Q: The target is the 5'-3' exoribonuclease Rnm from Enterobacterales. Its site mixes strand backbone, greasy side chains and charged groups, so how does a minibinder repay the cost of stripping water from all that?

The target sequence is: MRFTLWGLNIDIAHPAMRDFLAQQTHRRQARGRLIAERLEKAHIPGAWEGALRLANGGAVTRGHFARFLVECGKATTMAEVFKKYLARGKTGYVPPQWCTIEQAIDVIHHSGGKAVLAHPGRYDLSAKWLKRLVAHFADHHGDAMEVAQCQQSPNERTQLATLARQHHLWGIAWI

The starting binder is: LISELIKKHGKPYLALELEGKKGPAIIAFTTTVNKKYFPDLDDDYDDYDDYDDYDDYPYKVVPLN

Structure prediction before any mutation:
């Protein structure tokens, strides 16, 4: 399960933030190389070089691997390529290594920022799990949570605002 | 970029005052729960294999200018 945290008012040049982001970049690059290795073992060679070329100086993504596979004629669409080769349980799948909520809060705070739990209503959590998530976020010194956004019911907004208040979090409206 | 409105017991927050500053930025992290605290989520959870590329960005920096 993935959760988005915003860091507001961070100092991007802070040494702790720079070191943490370098770690994340390294893990992403290592994941990309493993994807290419798995595709080669499945008789699809040249995937790293192909994805790197398509990235054109940027970071290699699964999108670049998918475009490479389309170029190779393995599928006609990006969606088909993901379904056949890159989705969970497929040959080219490598699990991502996301940081934890508490790791993100820590680095956000060290860089002078405030940590925000983004769109908690969009994770499709039961009321029980949502309360657990917010309690965990607050217990690890999160600062705020998003309580309002476009296309949100008034009842959901009231529920999220109440939950934020109960955990001493600031409520943030997204527009 | 997301505009920010803070509703908390009388404490205002002015996110728009960050305009034009060199150091401050907004960052978005993609995170997961630590299984130490959420052991019952330790199963076959999907990593969202949609083709939208959402899962390819462990973080994103959004300049305020």
């Amino acid at each position: 399960m993935r959760f988005t945290l915003w860091g507001l008012n961070i100092d991007i040049a802070h040494p702790a933030m720079r070191d943490f982001l370098a770690q994340q970049t390294h893990r992403r690059q290592a994941r990309g190389r493993l994807i290419a290795e798995r595709l080669e073992k499945a008789h699809i060679p040249g995937a790293w070089e192909g994805a790197l070329r398509l990235a054109n100086g940027g970071a290699v993504t699964r999108g670049h691997f998918a475009r490479f596979l389309v170029e190779c004629g393995k599928a006609t669409t990006m969606a088909e390529v993901f379904k056949k080769y890159l989705a969970r349980g497929k040959t080219g799948y490598v699990p991502p290594q996301w940081c934890t909520i508490e790791q993100a809060i820590d680095v956000i705070h060290h860089s002078g920022g405030k940590a925000v739990l983004a769109h908690p209503g969009r994770y499709d959590l039961s009321a029980k799990w949502l309360k657990r998530l917010v309690a965990h976020f607050a217990d690890h010194h999160g600062d705020a949570m998003e309580v309002a956004q476009c296309q949100q019911s008034p009842n959901e907004r009231t529920q999220l605002a109440t939950l934020a208040r109960q955990h001493h979090l600031w409520g943030i409206a997204w527009i | 970029l997301i505009s920010e409105l803070i509703k908390k017991h009388g404490k205002p927050y002015l996110a728009l005052e960050l305009e034009g500053k060199k150091g401050p930025a907004i960052i978005a992290f993609t995170t997961t729960v630590n299984k130490k605290y959420f052991p019952d989520l330790d199963d076959d959870y999907d990593d969202y294999d949609d083709y939208d590329d959402y899962d390819d960005y462990p973080y994103k920096v959004v300049p305020l200018n």

A: Comparing each variant with the running best, initially the starting binder, shows which chemistry counts. Every structure and every verdict on binding here comes from computation, not experiment.

Q: What does G23Y do, in a binder loop?

A: Predicted affinity stays about level. The glycine only grazes the target's I10, D11 and I12, and tyrosine finds no lasting partner. Binder D40 also loses its salt bridge to target R132. The mutation is not kept.

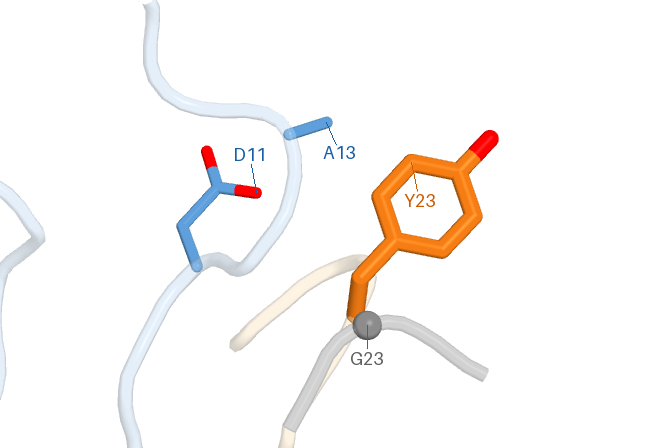
G23Y near target D11 and A13, with the old residue gray, the new one orange and target residues blue. Here and below, any dashes link polar atoms that lie close in one sampled model; the text counts only contacts that most of the models share.

Q: And I27Q, in the binder's first strand?

A: It is expected to hurt. Isoleucine pairs its backbone with target G7 and rests against G7, I10, M17 and L21. The glutamine variant cannot be placed reliably, so its contacts are unknown, but a polar amide probably suits this greasy patch poorly.

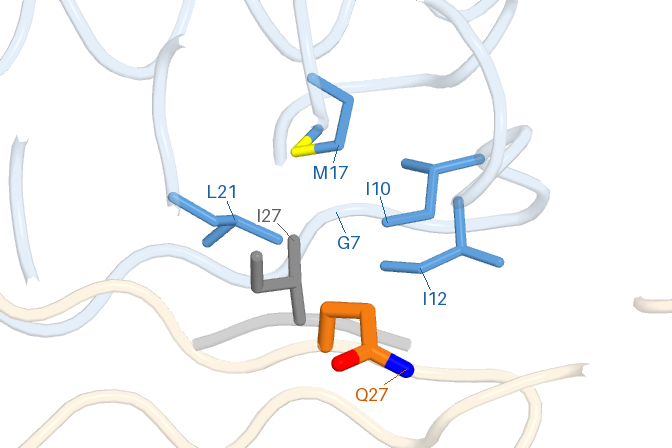
I27Q among target G7, I10, M17 and L21.

Q: What about the loop mutation D49I?

A: There is no clear predicted change, so aspartate stays. It has no stable contact to lose, though the isoleucine variant's placement is uncertain, which limits what can be inferred.

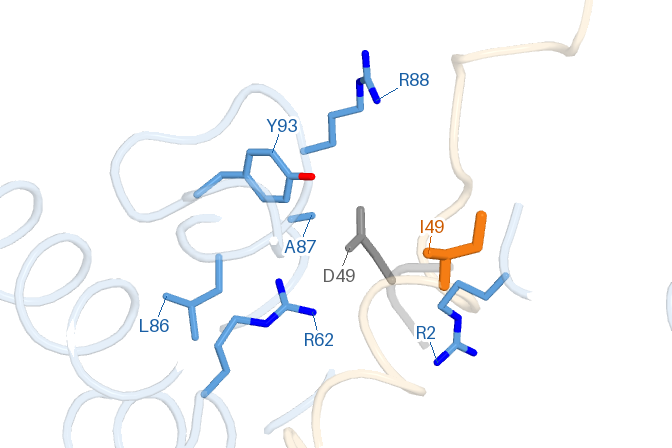
D49I with target R62, A87, R88 and Y93.

Q: How does T31V fare in the first strand?

A: It is predicted to bind about as tightly, and is not kept. Valine gives up threonine's side-chain hydrogen bond to the backbone of target F3, but retains the backbone pairing and the packing against C99, T100 and I101. It touches target F3 in place of L5, so similar shape may be enough.

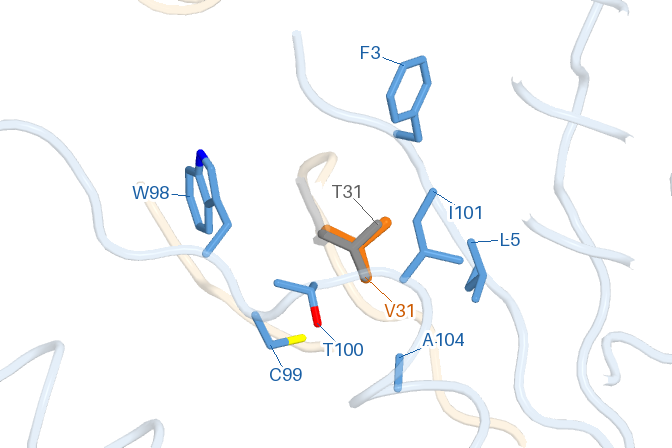
T31V beside target F3, L5, C99 and I101.

Q: What happens with L14D, in a binder loop?

A: Predicted affinity rises sharply, and this becomes the running best. Leucine has no steady partner, aspartate only brushes target T25, and binder D40 and V61 lose their contacts with target R132 and I12. These contacts don't explain the gain. Possibly an acid suits the nearby target helix, which carries R28 and R31.

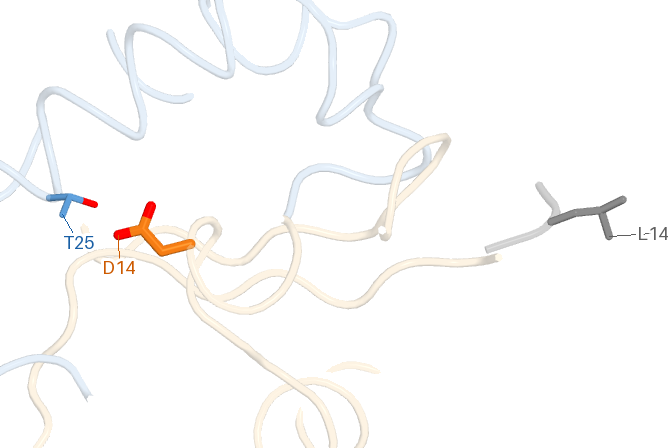
L14D near target T25, with the old binder overlaid on the new pose.

Q: And A25V, in the first strand?

A: This is expected to be a weaker binder. Alanine makes backbone hydrogen bonds with target N9 and I10. Valine touches target I10 and I12 but loses those bonds, suggesting that its extra bulk pushes the strands apart.

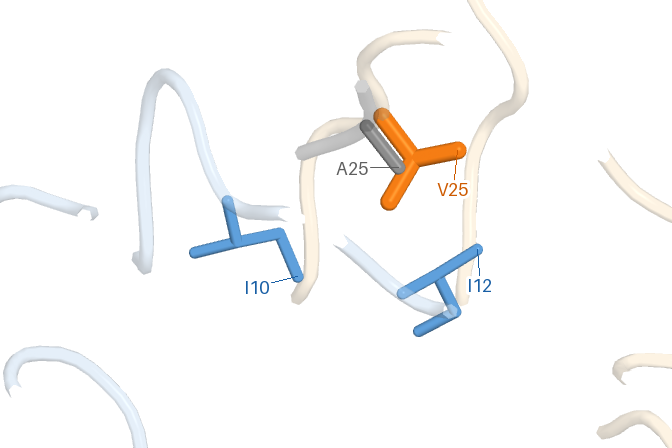
A25V beside target I10 and I12.

Q: What does I27R do?

A: It brings a large predicted loss. Isoleucine's fit against target I10, M17 and L21 gives way to a complex with no dependable arrangement. A long, charged side chain is presumably even harder to bury there than glutamine.

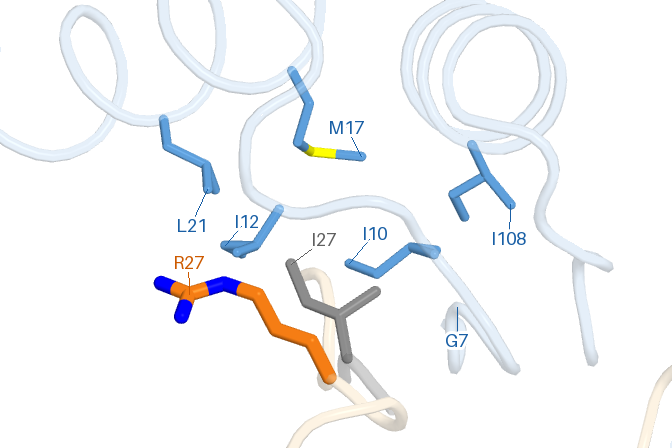
I27R among target I10, M17, L21 and I108.

Q: How about Y59L, in the second strand?

A: Predicted affinity falls. Like tyrosine, leucine lies against target L21 and Q24, and it adds F20. However, binder I27 and F29 lose touch with target L21, and binder T31 with target L5. That loosening may outweigh the contacts gained elsewhere.

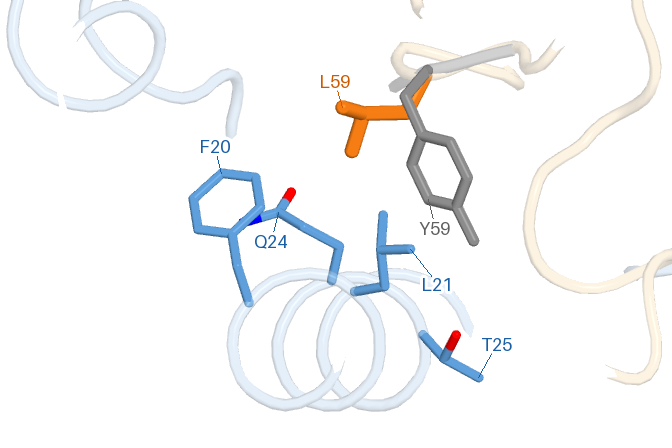
Y59L with target F20, L21, Q24 and T25.

Q: What comes of reversing a loop charge with D44K?

A: Predicted binding is essentially unchanged, and aspartate stays. Neither side chain holds on to the target, which probably explains the indifference to charge.

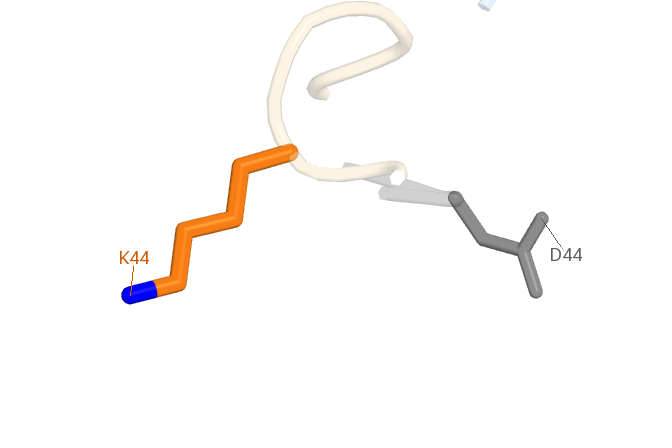
D44K, with the old binder overlaid on the new pose and no target residue close enough to draw.

Q: And T32W, just past the first strand?

A: It is expected neither to help nor to hurt, so threonine remains. Both residues lie against target W98 and pair with the backbone of C99. Tryptophan loses hydrogen bonds to target M1 and I101 but gains one to the backbone of W98, perhaps an even trade.

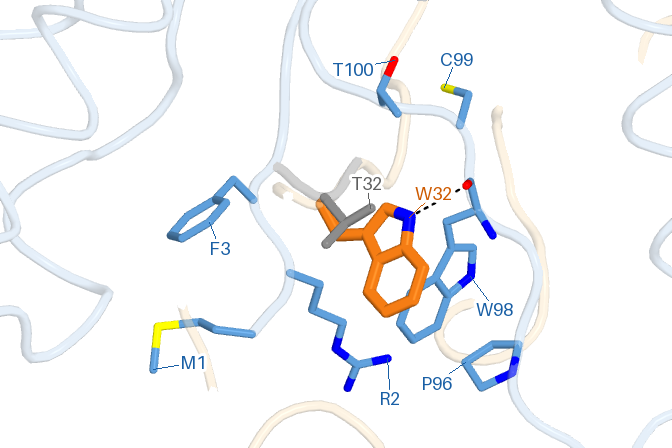
T32W near target M1, W98 and C99.

Q: What about E17Y, in a loop?

A: The variant is predicted to bind more weakly. Glutamate has no steady contact, whereas tyrosine reaches target I10 and I12. Other contacts rearrange: binder D14 gains a salt bridge to target R28, while binder F29 leaves target L21 and binder Y57 leaves R28. The added packing may cost more than it returns.

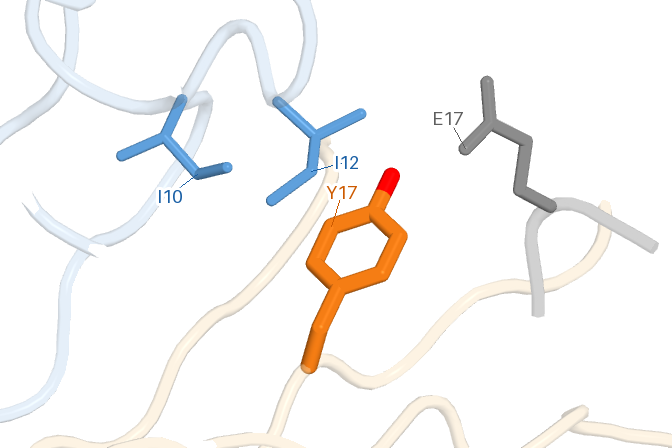
E17Y beside target I10 and I12, with the old binder overlaid on the new pose.

Q: How does I27P turn out?

A: Predicted affinity falls steeply. Proline retains a backbone hydrogen bond with target G7 and touches I10, but no longer reaches M17 or L21. The binder shifts, and its A25 loses backbone pairing with target N9 and I10. Proline's short, rigid ring probably both underfills the patch and distorts the strand.

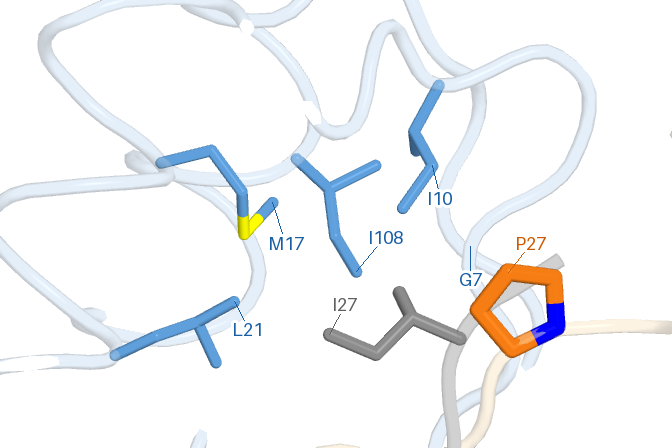
I27P among target G7, I10, M17 and L21.

Q: And F29S, further along that strand?

A: It is expected to be a much weaker binder. Phenylalanine pairs its backbone with target L5 and sinks its ring among M17, F20, L21, A104, V107 and I108. The serine variant has no trustworthy pose, but a small polar group would likely leave that hydrophobic pocket empty.

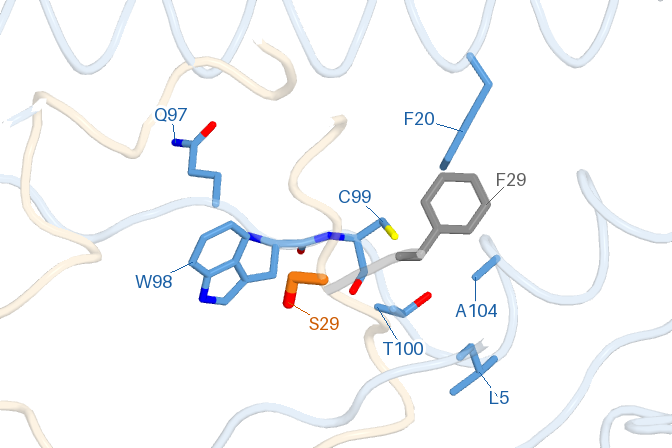
F29S near target L5, F20 and A104, with the variant overlaid on the earlier design's pose.

Q: What does Y51I do in the binder's acidic loop?

A: Predicted affinity holds about steady. In the running best this tyrosine has no lasting contact. Isoleucine settles against target A79 and F82 without evident benefit, and is not carried forward.

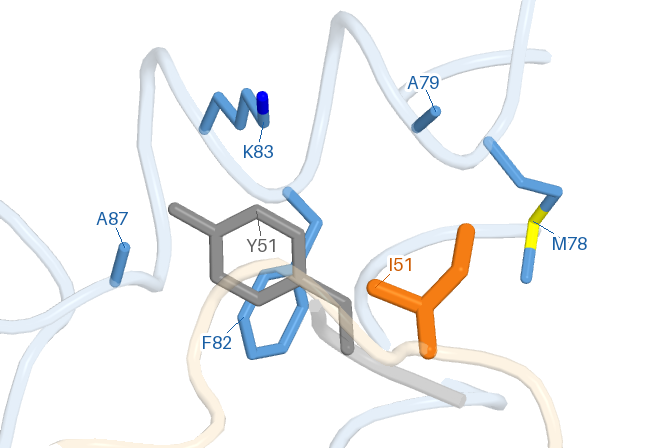
Y51I beside target A79 and F82.

Q: And Y48D, in the same loop?

A: There is neither a predicted gain nor a loss to speak of. Tyrosine has no regular partner, while aspartate touches and hydrogen bonds to target Y93. That bond may merely replace one to water, and tyrosine stays.

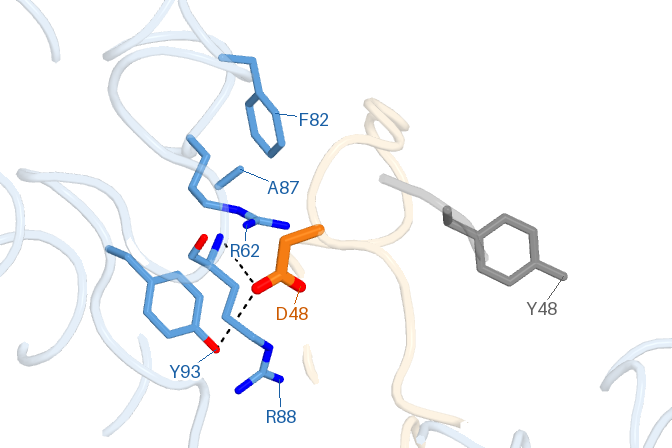
Y48D near target R88 and Y93, with the old binder overlaid on the new pose.

Q: What about Y51R?

A: It is predicted to bind about equally well and is set aside. Neither residue engages the target steadily, and new contacts elsewhere, including binder L41 with target M1 and L125, make no apparent difference.

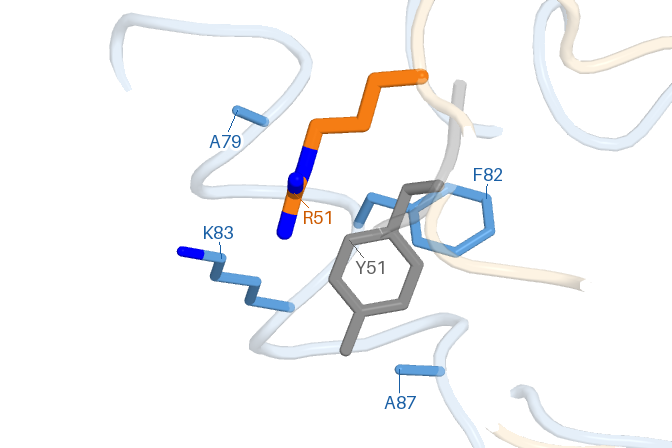
Y51R with target A79, F82, K83 and A87.

Q: How does the loop mutation L16E fare?

A: It is expected to help, and joins L14D in the running best. Leucine skims target I12, whereas glutamate skims T25. Meanwhile binder A15 comes to rest on target L21, and binder S3 and I6 on target W6. The benefit may lie in how these other residues settle, since glutamate itself touches so little.

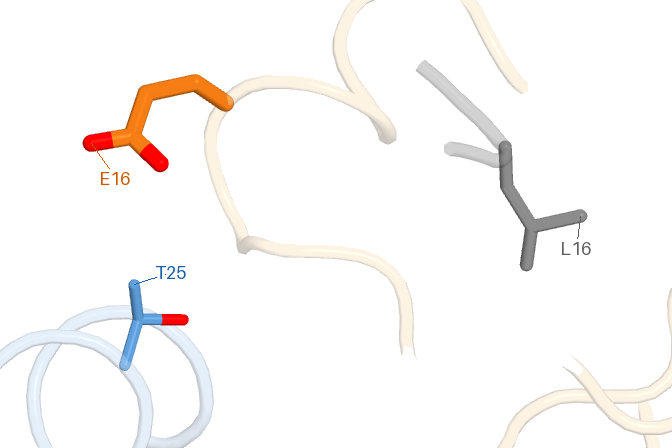
L16E near target T25, with the old binder overlaid on the new pose.

Q: What does T31V do on this new background?

A: Again, predicted affinity hardly moves, and threonine is retained. Valine preserves backbone pairing with target F3 and packs against F3, L5, C99, T100 and I101. The hydroxyl's hydrogen bond appears dispensable.

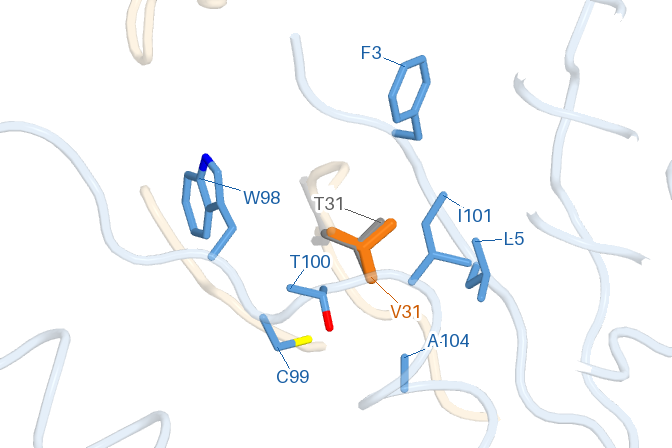
T31V among target F3, L5, C99, T100 and I101.

Q: And P63F, in the second strand?

A: This variant is predicted to bind more tightly and becomes the running best. Proline makes no steady contact, while phenylalanine covers target I12, plausibly shielding it from water. Binder D14 and E16 also gain hydrogen bonds to target Q29, although binder Y54 loses its hold on target M78, A79 and F82. The ring's own contact may thus be only part of the reason.

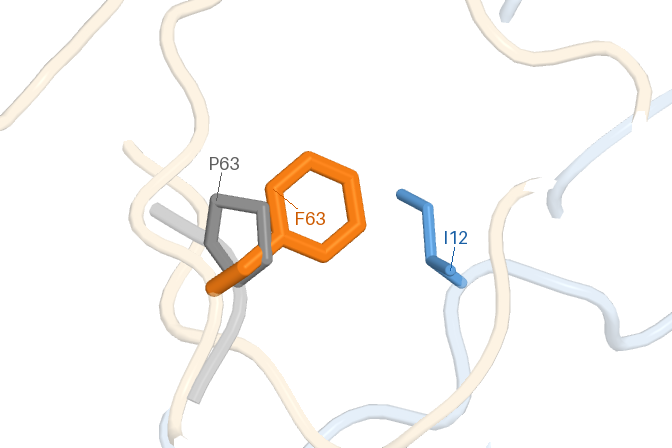
P63F beside target I12.

Q: Which design comes out best overall?

A: The one carrying L14D, L16E and P63F, which is expected to be a far stronger binder than the start and has a confidently modelled interface.

Its sequence is: LISELIKKHGKPYDAEELEGKKGPAIIAFTTTVNKKYFPDLDDDYDDYDDYDDYDDYPYKVVFLN

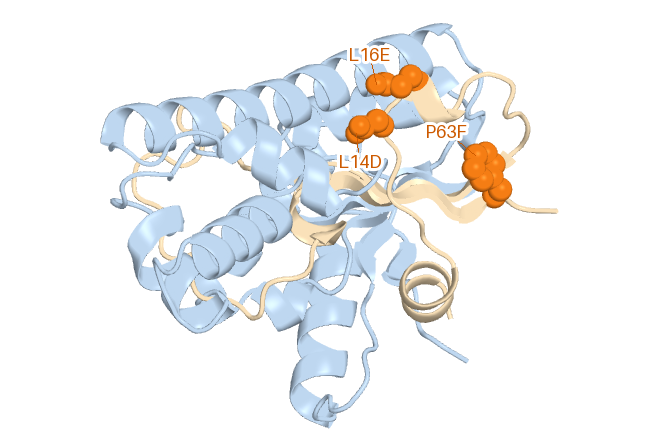
The final complex, with the target pale blue, the binder pale orange and side chains that differ from the start as orange spheres.

Q: So what does this target want from a binder?

A: The predictions favor a strand, binder positions 25 to 31, that pairs with the target's backbone from F3 to I10. It calls for a small residue at 25, a hydrophobic one like isoleucine at 27 and a large nonpolar ring at 29, while 31 accepts threonine or valine. In the binder's second strand, tyrosine is preferred to leucine at 59, and phenylalanine to proline at 63.

They also favor acids over leucine at binder positions 14 and 16. In the final model both hydrogen bond to target Q29, and binder D14 forms a salt bridge with target R28. The substitutions at binder positions 23, 32, 44, 48, 49 and 51 matter little.

What they disfavor in the binder is a polar residue, a charge or proline at 27, serine at 29, extra bulk at 25, and new packing, as from tyrosine at 17, that comes with a looser fit around target L21.